# Tuning a minibinder against a Bacillaceae NERD domain-containing protein

The target is a NERD domain-containing protein from Bacillaceae.

Target sequence: MKKERKISKEIEKLKAMRIRISKSHPKYELVEEHLRIRMSGYKGEKSLDYYLKFLPEKRYRILNGLRLPDKSTNTHFEIDTLLLSNSLMLDIDAKNHKGEIYFDHQFNQMFQTYDNIKKTYACPTTQLHRHQLQLRRLLQAYKFPIIPVESLVVFTNLSTTLTSSPNHPYAHKIIHSAGLLSKIEQFEKDHRKIILENKHIQRLTKLLLQLDTPFDGNILERFGINKSELLKGVHCPVCETLPMERTPRKWKCNNCGHSSYDAYLDSISHYFLLKGNTITNEKLRDFLLLPSRHAARNILRSWNLQREGKTKGSVYFYQDE

Starting minibinder: MSRRQERRHRAIRPLVEALFEELPGFTPEELIAVLKALRPYFDEDDQNFVSDVFYERIKELRE

Predicted starting complex, target first:
């Protein structure tokens, strides 16, 4: 794979926020629900990797989790999985909805019935049409040959029942994940003409990786949660309770009894996910409830943070190499 | 770590993993409750090792 599938920054922020707000907080259940939905979506997307491993490495470039610019609208669009070959591009959108799914072409809607609850969504094929347009525009803007762009909506829960209104014009773009390899084989038969040479594929792959711009939004603001509401201390990696107790050698959890030399590392990452891009000795002491400037200095240096400024008042920032 | 402690850990891990096979469908919270009940039956030196094995399983479930 040319770009591996990773948990999104949004999911990382939701995980941190769930740990750092009180279980009695008015927004706790909302945060928990959003995290559950996003994790389910990620797991569904990751399940495609099983099928993608059977594709000939020499034939396909596989790019997961792209966020690409659309200069015509000054916006971005996201692609779960993109396959590149000499003869076609394939845009794959994964869905993990359970129960019975009905696609209504008259109003471009999707109905889900699960546990006697009916939910209505926009039809996912509308997004595929937008992505096809955006990908074609991107290719033209960078002077690549026009290559066929195919699209699929792939349902990753095998127990999901898929139905549609009669003669739905886009039903052929909707499959279960078990049919993915057969559908790719069909597209290969439909698009036998080599349009992009290997040098073009290499250049296009490099361009897409350079254009990829992961979203990094303020999650606290989205939920209306104040930074002051965040629970302080080092959290336990096992039970997620905070604060852990500092002993001379280790961090100890008073809830489950776990001890760790370096539990503070994940807690520092929570700071950068939720509070800001830089930290000082004072802010770290306050956030982790540390007893001294010496304790915080040792932690900051051991976390391998890039340092700016002088000893007192030095500003540290996360360097995502 | 002593050779004796290493030998105990090699015996403990398969037992804990066999326990997980008897607890299919347990949530991370349920596994934490089991860990809290189980830890006192181990020597202090081994309790953290038991917690580490539980953490590996809990981390898999949270992924």
């Amino acid at each position: 794979m040319k770009k591996e599938r990773k948990i999104s920054k949004e999911i990382e922020k939701l995980k941190a926020m769930r740990i750092r707000i009180s279980k009695s907080h008015p927004k706790y259940e909302l945060v928990e629900e959003h995290l559950r939905i996003r994790m389910s979506g990620y797991k569904g997307e990751k399940s495609l990797d099983y099928y993608l491993k059977f594709l000939p490495e020499k034939r396909y470039r596989i790019l997961n989790g792209l966020r690409l610019p659309d200069k015509s609208t000054n916006t971005h669009f996201e692609i779960d999985t993109l396959l590149l070959s000499n003869s076609l591009m394939l845009d794959i959108d994964a869905k993990n909805h359970k129960g019975e799914i009905y696609f209504d072409h008259q109003f471009n809607q999707m109905f889900q019935t699960y546990d006697n609850i009916k939910k209505t969504y926009a039809c996912p094929t509308t997004q595929l049409h937008r992505h096809q347009l955006q990908l074609r525009r991107l290719l033209q803007a960078y002077k690549f040959p026009i290559i066929p762009v195919e699209s699929l909506v792939v349902f990753t829960n095998l127990s999901t029942t898929l139905t549609s209104s009669p003669n739905h014009p886009y039903a052929h773009k909707i499959i279960h994940s078990a049919g993915l390899l057969s559908k790719i084989e069909q597209f290969e038969k439909d698009h036998r003409k080599i349009i992009l040479e290997n040098k073009h594929i290499q250049r296009l792959t490099k361009l897409l990786l350079q254009l990829d711009t992961p979203f990094d939004g303020n999650i606290l603001e989205r939920f209306g949660i104040n930074k002051s509401e965040l629970l302080k201390g080092v959290h336990c990696p096992v039970c997620e309770t905070l604060p852990m107790e500092r002993t001379p050698r280790k961090w100890k959890c008073n809830n489950c009894g776990h001890s760790s030399y370096d539990a503070y590392l994940d807690s520092i990452s929570h700071y950068f996910l939720l509070k800001g891009n830089t930290i000082t000795n004072e802010k770290l002491r306050d956030f982790l409830l540390l007893p001294s400037r010496h304790a915080a200095r040792n932690i900051l240096r051991s976390w391998n943070l890039q340092r700016e400024g002088k000893t007192k008042g030095s500003v540290y920032f996360y360097q995502d190499e | 770590m002593s050779r004796r402690q290493e030998r105990r850990h090699r015996a403990i891990r398969p037992l804990v993993e066999a326990l997980f096979e008897e607890l299919p469908g347990f949530t991370p919270e349920e596994l934490i409750a089991v860990l809290k009940a189980l830890r006192p039956y181990f020597d202090e030196d081994d309790q953290n090792f038991v917690s580490d094995v539980f953490y590996e399983r809990i981390k898999e479930l949270r992924e």

Every structure and outcome here is a computed prediction, and none is an experimental measurement.

## Step 1: Q47Y and N48E

Both changes fall in binder helix 3. Gln47 has no lasting contact with the target, while Asn48 rests against target Ser259 and hydrogen-bonds to its backbone. The variant is predicted to enhance affinity greatly, and it becomes the parent, the design that further changes build on.

Tyr47 hydrogen-bonds to the backbone of target Cys256 and lies against Gly257, where the lack of a side chain probably leaves room for a ring. Glu48 stays against Ser259 and forms a salt bridge with target Lys250. Elsewhere, binder Ser51 gains a hydrogen bond to target His258, and binder Arg39 leaves Cys256 and Gly257 to sit near the target's like-charged Lys252. Either change could account for the gain.

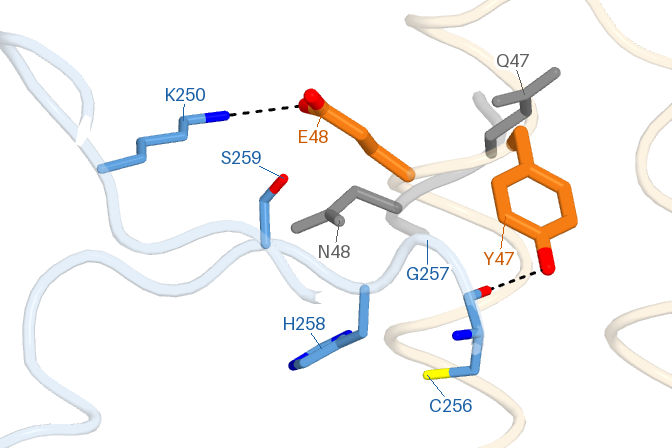
Q47Y and N48E beside target Lys250 and Cys256 to Ser259, with old side chains gray, new ones orange and target residues blue. Each close-up shows one of several predicted models, with close polar atoms joined by dashes; the text goes by what most predictions agree on, which may be fewer bonds.

## Step 2: Y47S and R62Y

Binder Tyr47 contacts target Cys256 and Gly257. Arg62, at the end of helix 3, hydrogen-bonds to the backbone of target Pro237 and Val238 and forms a salt bridge with Glu240. Carrying both changes, the binder is predicted to be far weaker than the parent.

The variant cannot be placed reliably on the target, so its contacts are unknown. Serine is probably too short to stand in for tyrosine, and tyrosine lacks arginine's charge, so two anchors may fail together.

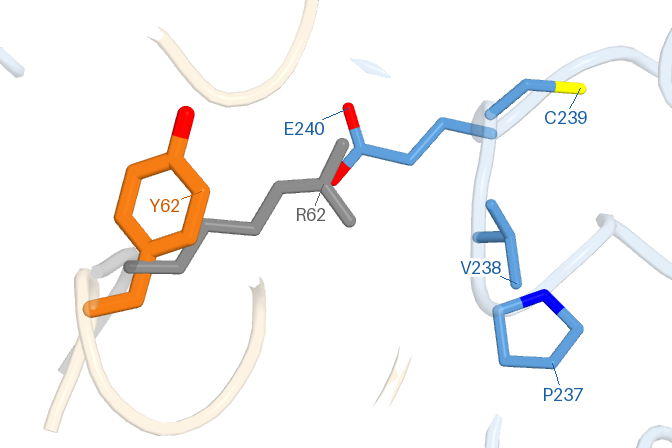
R62Y, overlaid on the parent's pose, beside target Pro237 to Glu240.

## Step 3: Y47L and I58L

The binder again gives up the tyrosine that meets target Cys256 and Gly257, along with Ile58, which only grazes target Val238 from helix 3. It is predicted to bind much less tightly.

No trustworthy binding arrangement emerges. Leucine cannot make tyrosine's side-chain hydrogen bond, making position 47 the obvious suspect, though altered branching at 58 could also disturb the helix's packing.

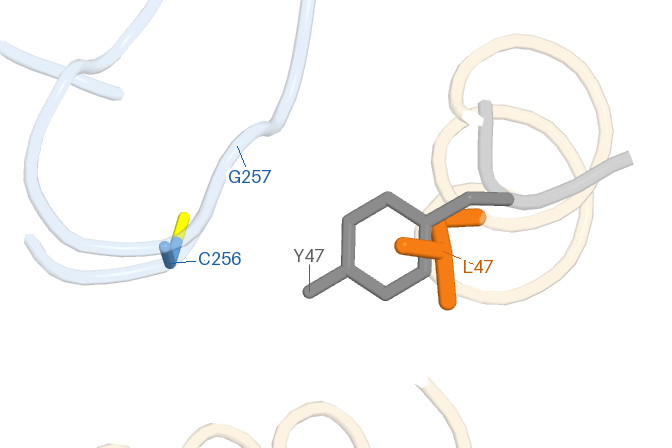
Y47L, superimposed on the parent's pose, with target Cys256 and Gly257.

## Step 4: I32V

Ile32, in binder helix 2, sits against target Val238 and Cys239. For the I32V variant, predicted affinity improves, and this becomes the parent.

Val32 touches the same two residues with one carbon fewer. Since it is the only change, it earns the credit, but the contacts do not show why. Perhaps the smaller side chain fits this nonpolar patch more comfortably.

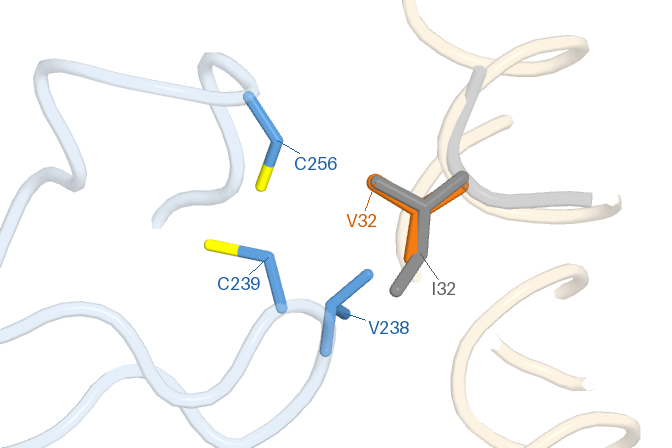
I32V next to target Val238, Cys239 and Cys256.

## Step 5: Y47T and S51R

Binder Tyr47 holds target Cys256 and Gly257. One helical turn along, Ser51 lies against target His258 and hydrogen-bonds to it. In the modelled complex, this pair of changes sharply reduces affinity.

The binder's placement is too uncertain to read contacts from. Threonine has a hydroxyl but little of tyrosine's reach, and arginine may crowd a spot that suits serine. Their separate effects are unknown.

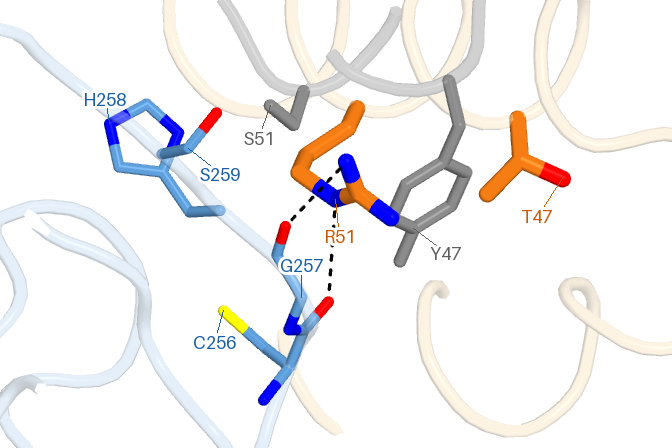
Y47T and S51R near target Cys256, Gly257, His258 and Ser259.

## Step 6: Y47L and D52T

Tyr47's contacts with target Cys256 and Gly257 are in play again, this time with binder Asp52, which brushes target His258 and Ser259 from helix 3. The variant is expected to be a weaker binder than the parent.

Leu47 still covers Gly257 but loses the hydrogen bond to Cys256, and Thr52 only skims His258. Binder Glu48 stops resting against Ser259, while helix 2 picks up contacts with target Asn254, Asn255 and Cys256. Nonpolar bulk seems to do only part of tyrosine's job. The loss is smaller than with the same leucine in step 3, so the accompanying change probably matters too.

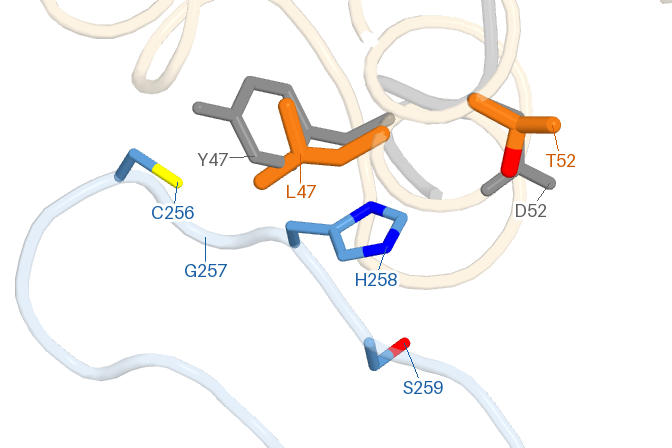
Y47L and D52T alongside target Cys256 to Ser259.

## Step 7: E48K and D52E

Binder Glu48 pairs with target Lys250 and leans on Ser259, while Asp52 lightly touches His258 and Ser259. With these changes, the binder is predicted to bind about as tightly, and the parent stays.

Lys48 makes only glancing contact with target Lys250, Ser259 and Tyr261, and Glu52 with His258. Binder Lys36 gains packing against target Asn255. Reversing the charge at 48 costs surprisingly little, so the salt bridge may be dispensable, unless the other differences compensate. That hints that Tyr47 supplies much of the gain in step 1.

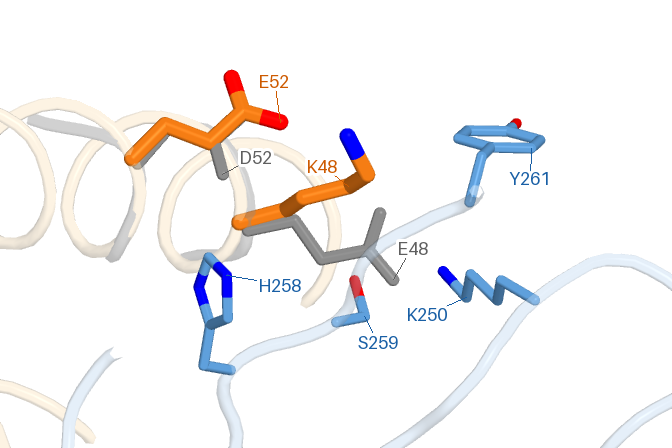
E48K and D52E with target Lys250, His258, Ser259 and Tyr261.

## Step 8: R3G and D52N

Arg3, in binder helix 1, has no persistent target contact, and Asp52 sits at the fringe of target His258 and Ser259. Computed affinity improves, and both changes carry forward into the new parent.

Gly3 makes no contact either, and Asn52 keeps the same light touch. Binder Lys36 gains packing against target Asn255, but it also does so in steps 6 and 7 without an overall benefit. The contacts leave this result unexplained, and neither change can be credited alone.

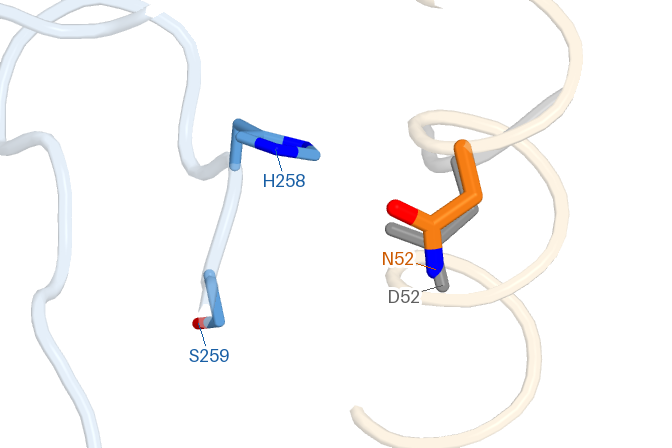
D52N beside target His258 and Ser259.

## Step 9: E21A and G25D

Glu21 is in binder helix 1 and Gly25 in the following loop, and neither engages the target. The pair is predicted to be affinity-neutral and is not kept.

Ala21 and Asp25 also stay clear of the target, so moving a negative charge around here probably matters little.

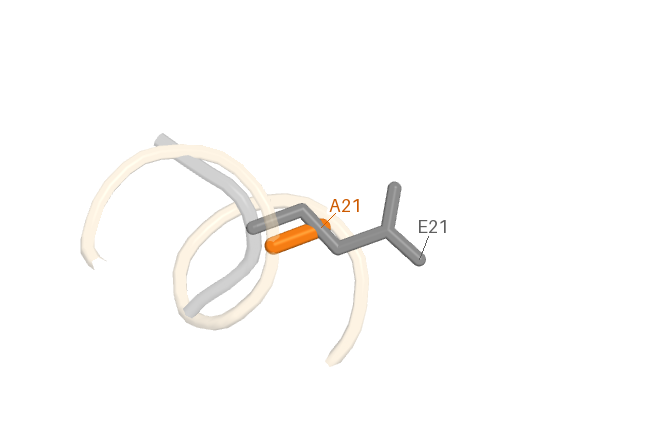
E21A, with no target residue near enough to show.

## Step 10: P24A and F26Y

Pro24 and Phe26 lie in that same binder loop, without regular target contact. The variant is predicted to bind much like the parent, which stays in place.

Neither new residue engages the target. The loop apparently tolerates losing proline's rigidity and gaining a hydroxyl.

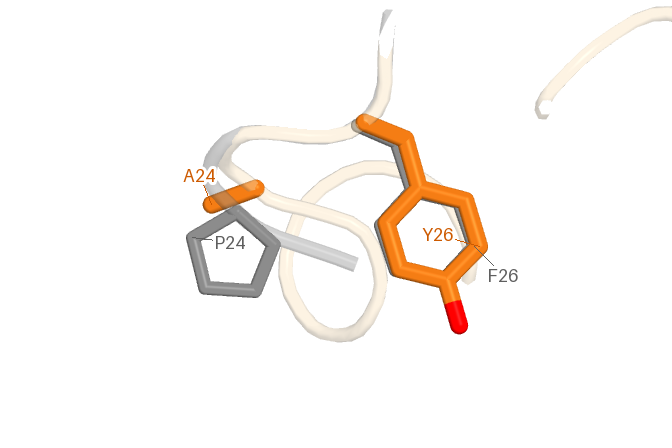
P24A and F26Y, with no target residue within drawing range.

## Step 11: E30Q and D45S

Glu30 in binder helix 2 and Asp45 in helix 3 have no consistent partner on the target. With both replaced, the binder is expected to bind about as tightly, and the parent is retained.

Gln30 and Ser45 find no partners either. Removing two negative charges outside the interface seems to make little difference.

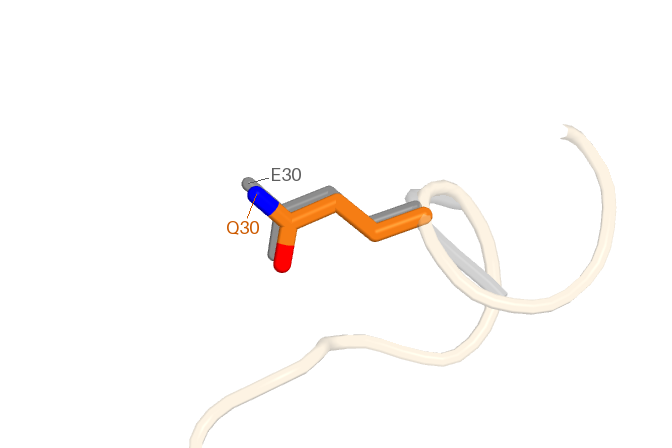
E30Q, with no target residue close enough to appear.

## Step 12: K36L and E48K

Lys36, in binder helix 2, hydrogen-bonds to target Asn255 and lies against Asn255 and Cys256. Binder Glu48 contacts target Lys250 and Ser259. For this variant, predicted affinity declines steeply.

Leu36 keeps only Cys256, and Lys48 sits close to the like-charged Lys250. Binder Glu29 also approaches target Glu240, another like-charge pairing. New contacts from binder Arg39 to the Asn255 backbone and from Tyr47 to Cys256 do not make up the loss. Since E48K is tolerated in step 7, losing Asn255 at position 36 is the likelier cause, although the surrounding sequence differs.

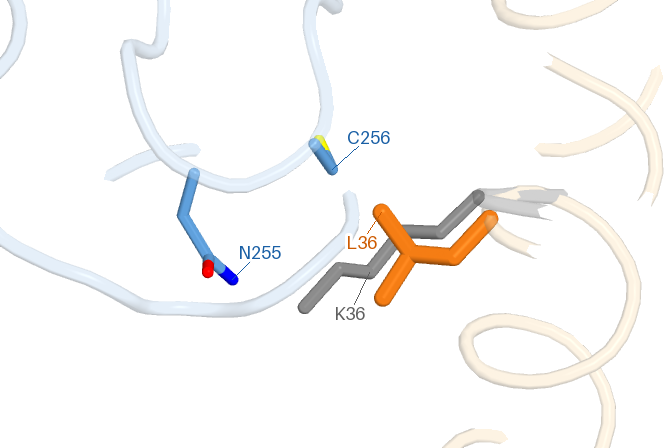
K36L next to target Asn255 and Cys256.

## Step 13: L35I and K36R

Binder Leu35 just reaches target Val238 from helix 2, and its neighbor Lys36 engages target Asn255 and Cys256. Together, the changes are predicted to reduce affinity greatly.

Ile35 loses touch with the target. Arg36 still meets Cys256, but it hydrogen-bonds to the backbone of Asn255 and no longer packs against that residue. Positive charge alone may not replace lysine's fit, though the β-branched isoleucine could also unsettle the helix.

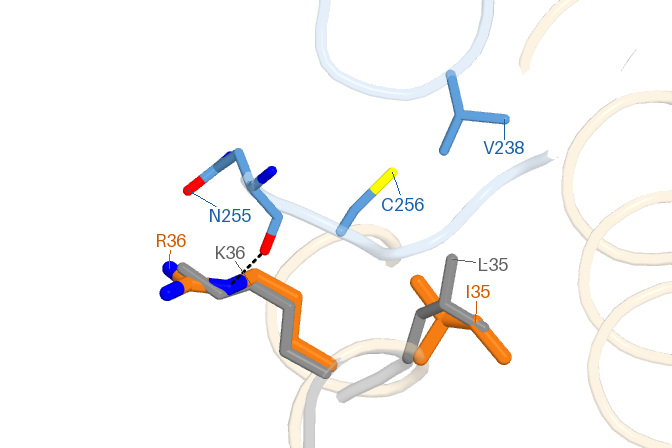
L35I and K36R with target Val238, Asn255 and Cys256.

## Step 14: E48N and Y55D

Binder Glu48 contacts target Lys250 and Ser259, and Tyr55, further along helix 3, covers target Pro237 and Val238. The variant is computed to be a far weaker binder than the parent.

Asn48 trades the salt bridge for its original hydrogen bond to the Ser259 backbone. Asp55 keeps Val238 but loses Pro237. Given the tolerance at 48 in step 7, the larger problem is probably a small, charged group replacing a ring on a nonpolar surface.

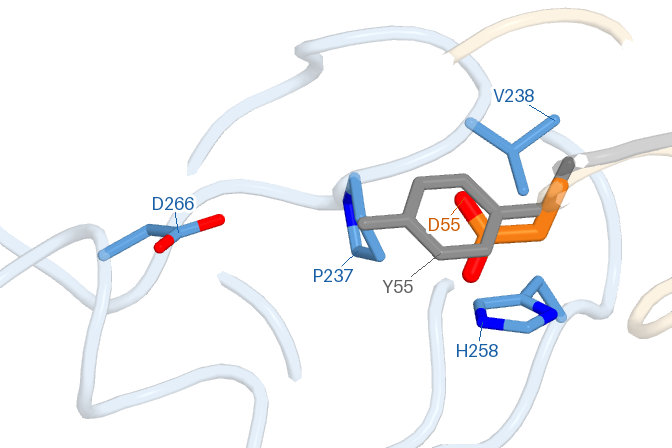
Y55D near target Pro237, Val238, His258 and Asp266.

## Step 15: R39Y and R62E

Arg39, in binder helix 2, sits near target Lys252. Binder Arg62 pairs with target Glu240, hydrogen-bonds to the Pro237 and Val238 backbone, and bonds to Lys15 through its own backbone. With both replaced, the binder is predicted to bind much less tightly.

No dependable pose is found. Glutamate at 62 would face Glu240 with the same charge and could not donate arginine's side-chain hydrogen bonds. That plausibly outweighs any relief of repulsion at 39, though Tyr39 may itself fit poorly.

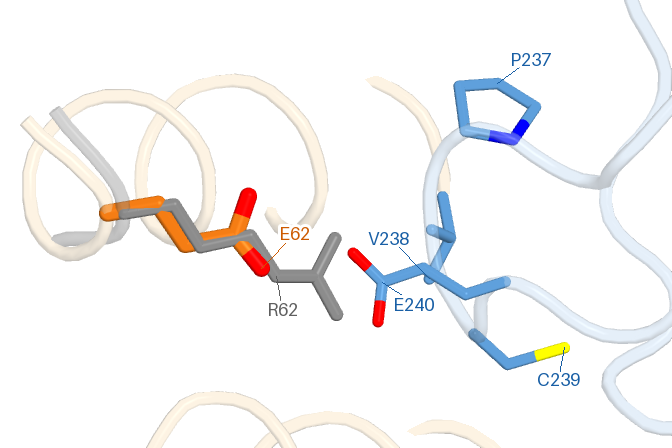
R62E, laid over the parent's pose, beside target Pro237 to Glu240.

## Step 16: V32I and K36L

Binder Val32 rests on target Val238 and Cys239, and Lys36 holds target Asn255 and Cys256. Predicted affinity falls sharply.

Ile32 keeps both contacts, while Leu36 again loses Asn255. Undoing step 4 probably costs something, but the larger drop here, together with step 12, suggests that Lys36 matters as well.

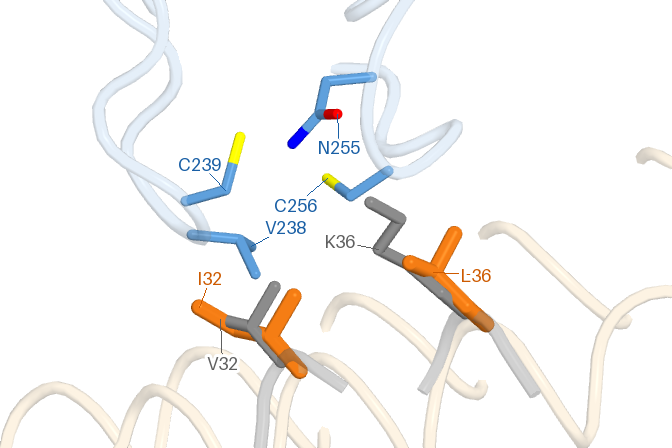
V32I and K36L with target Val238, Cys239, Asn255 and Cys256.

## What the predictions favor

The best design is the parent from step 8, carrying R3G, I32V, Q47Y, N48E and D52N. It is predicted to bind far better than the starting design, with a confidently modelled interface.

Final sequence: MSGRQERRHRAIRPLVEALFEELPGFTPEELVAVLKALRPYFDEDDYEFVSNVFYERIKELRE

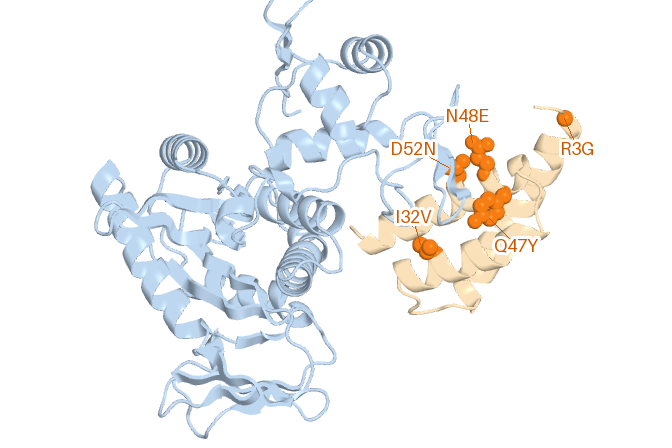
The final complex, with the target pale blue, the binder pale orange and the side chains that differ from the start as orange spheres.

Binder helices 2 and 3 carry the interface, mainly against two stretches of the target. At Pro237 to Glu240, the predictions favor a compact valine at binder position 32, an aromatic ring at 55, and an arginine at 62 that can reach both the backbone and Glu240. At Asn255 to Ser259, they favor lysine at 36, tyrosine at 47 for both packing and hydrogen bonding, and a small hydrogen-bonding residue such as serine at 51.

Glu48 complements target Lys250 but looks negotiable, and Asn52 is favored only as tested with Gly3. The changes tried at binder positions 21, 24, 25, 26, 30 and 45 make little predicted difference.

Most of the evidence comes from paired changes, so the warnings are inferences. The predictions argue against smaller or nonaromatic residues at 47, leucine or arginine at 36, a bulky residue at 51, an acid at 55, and giving up the arginine at 62.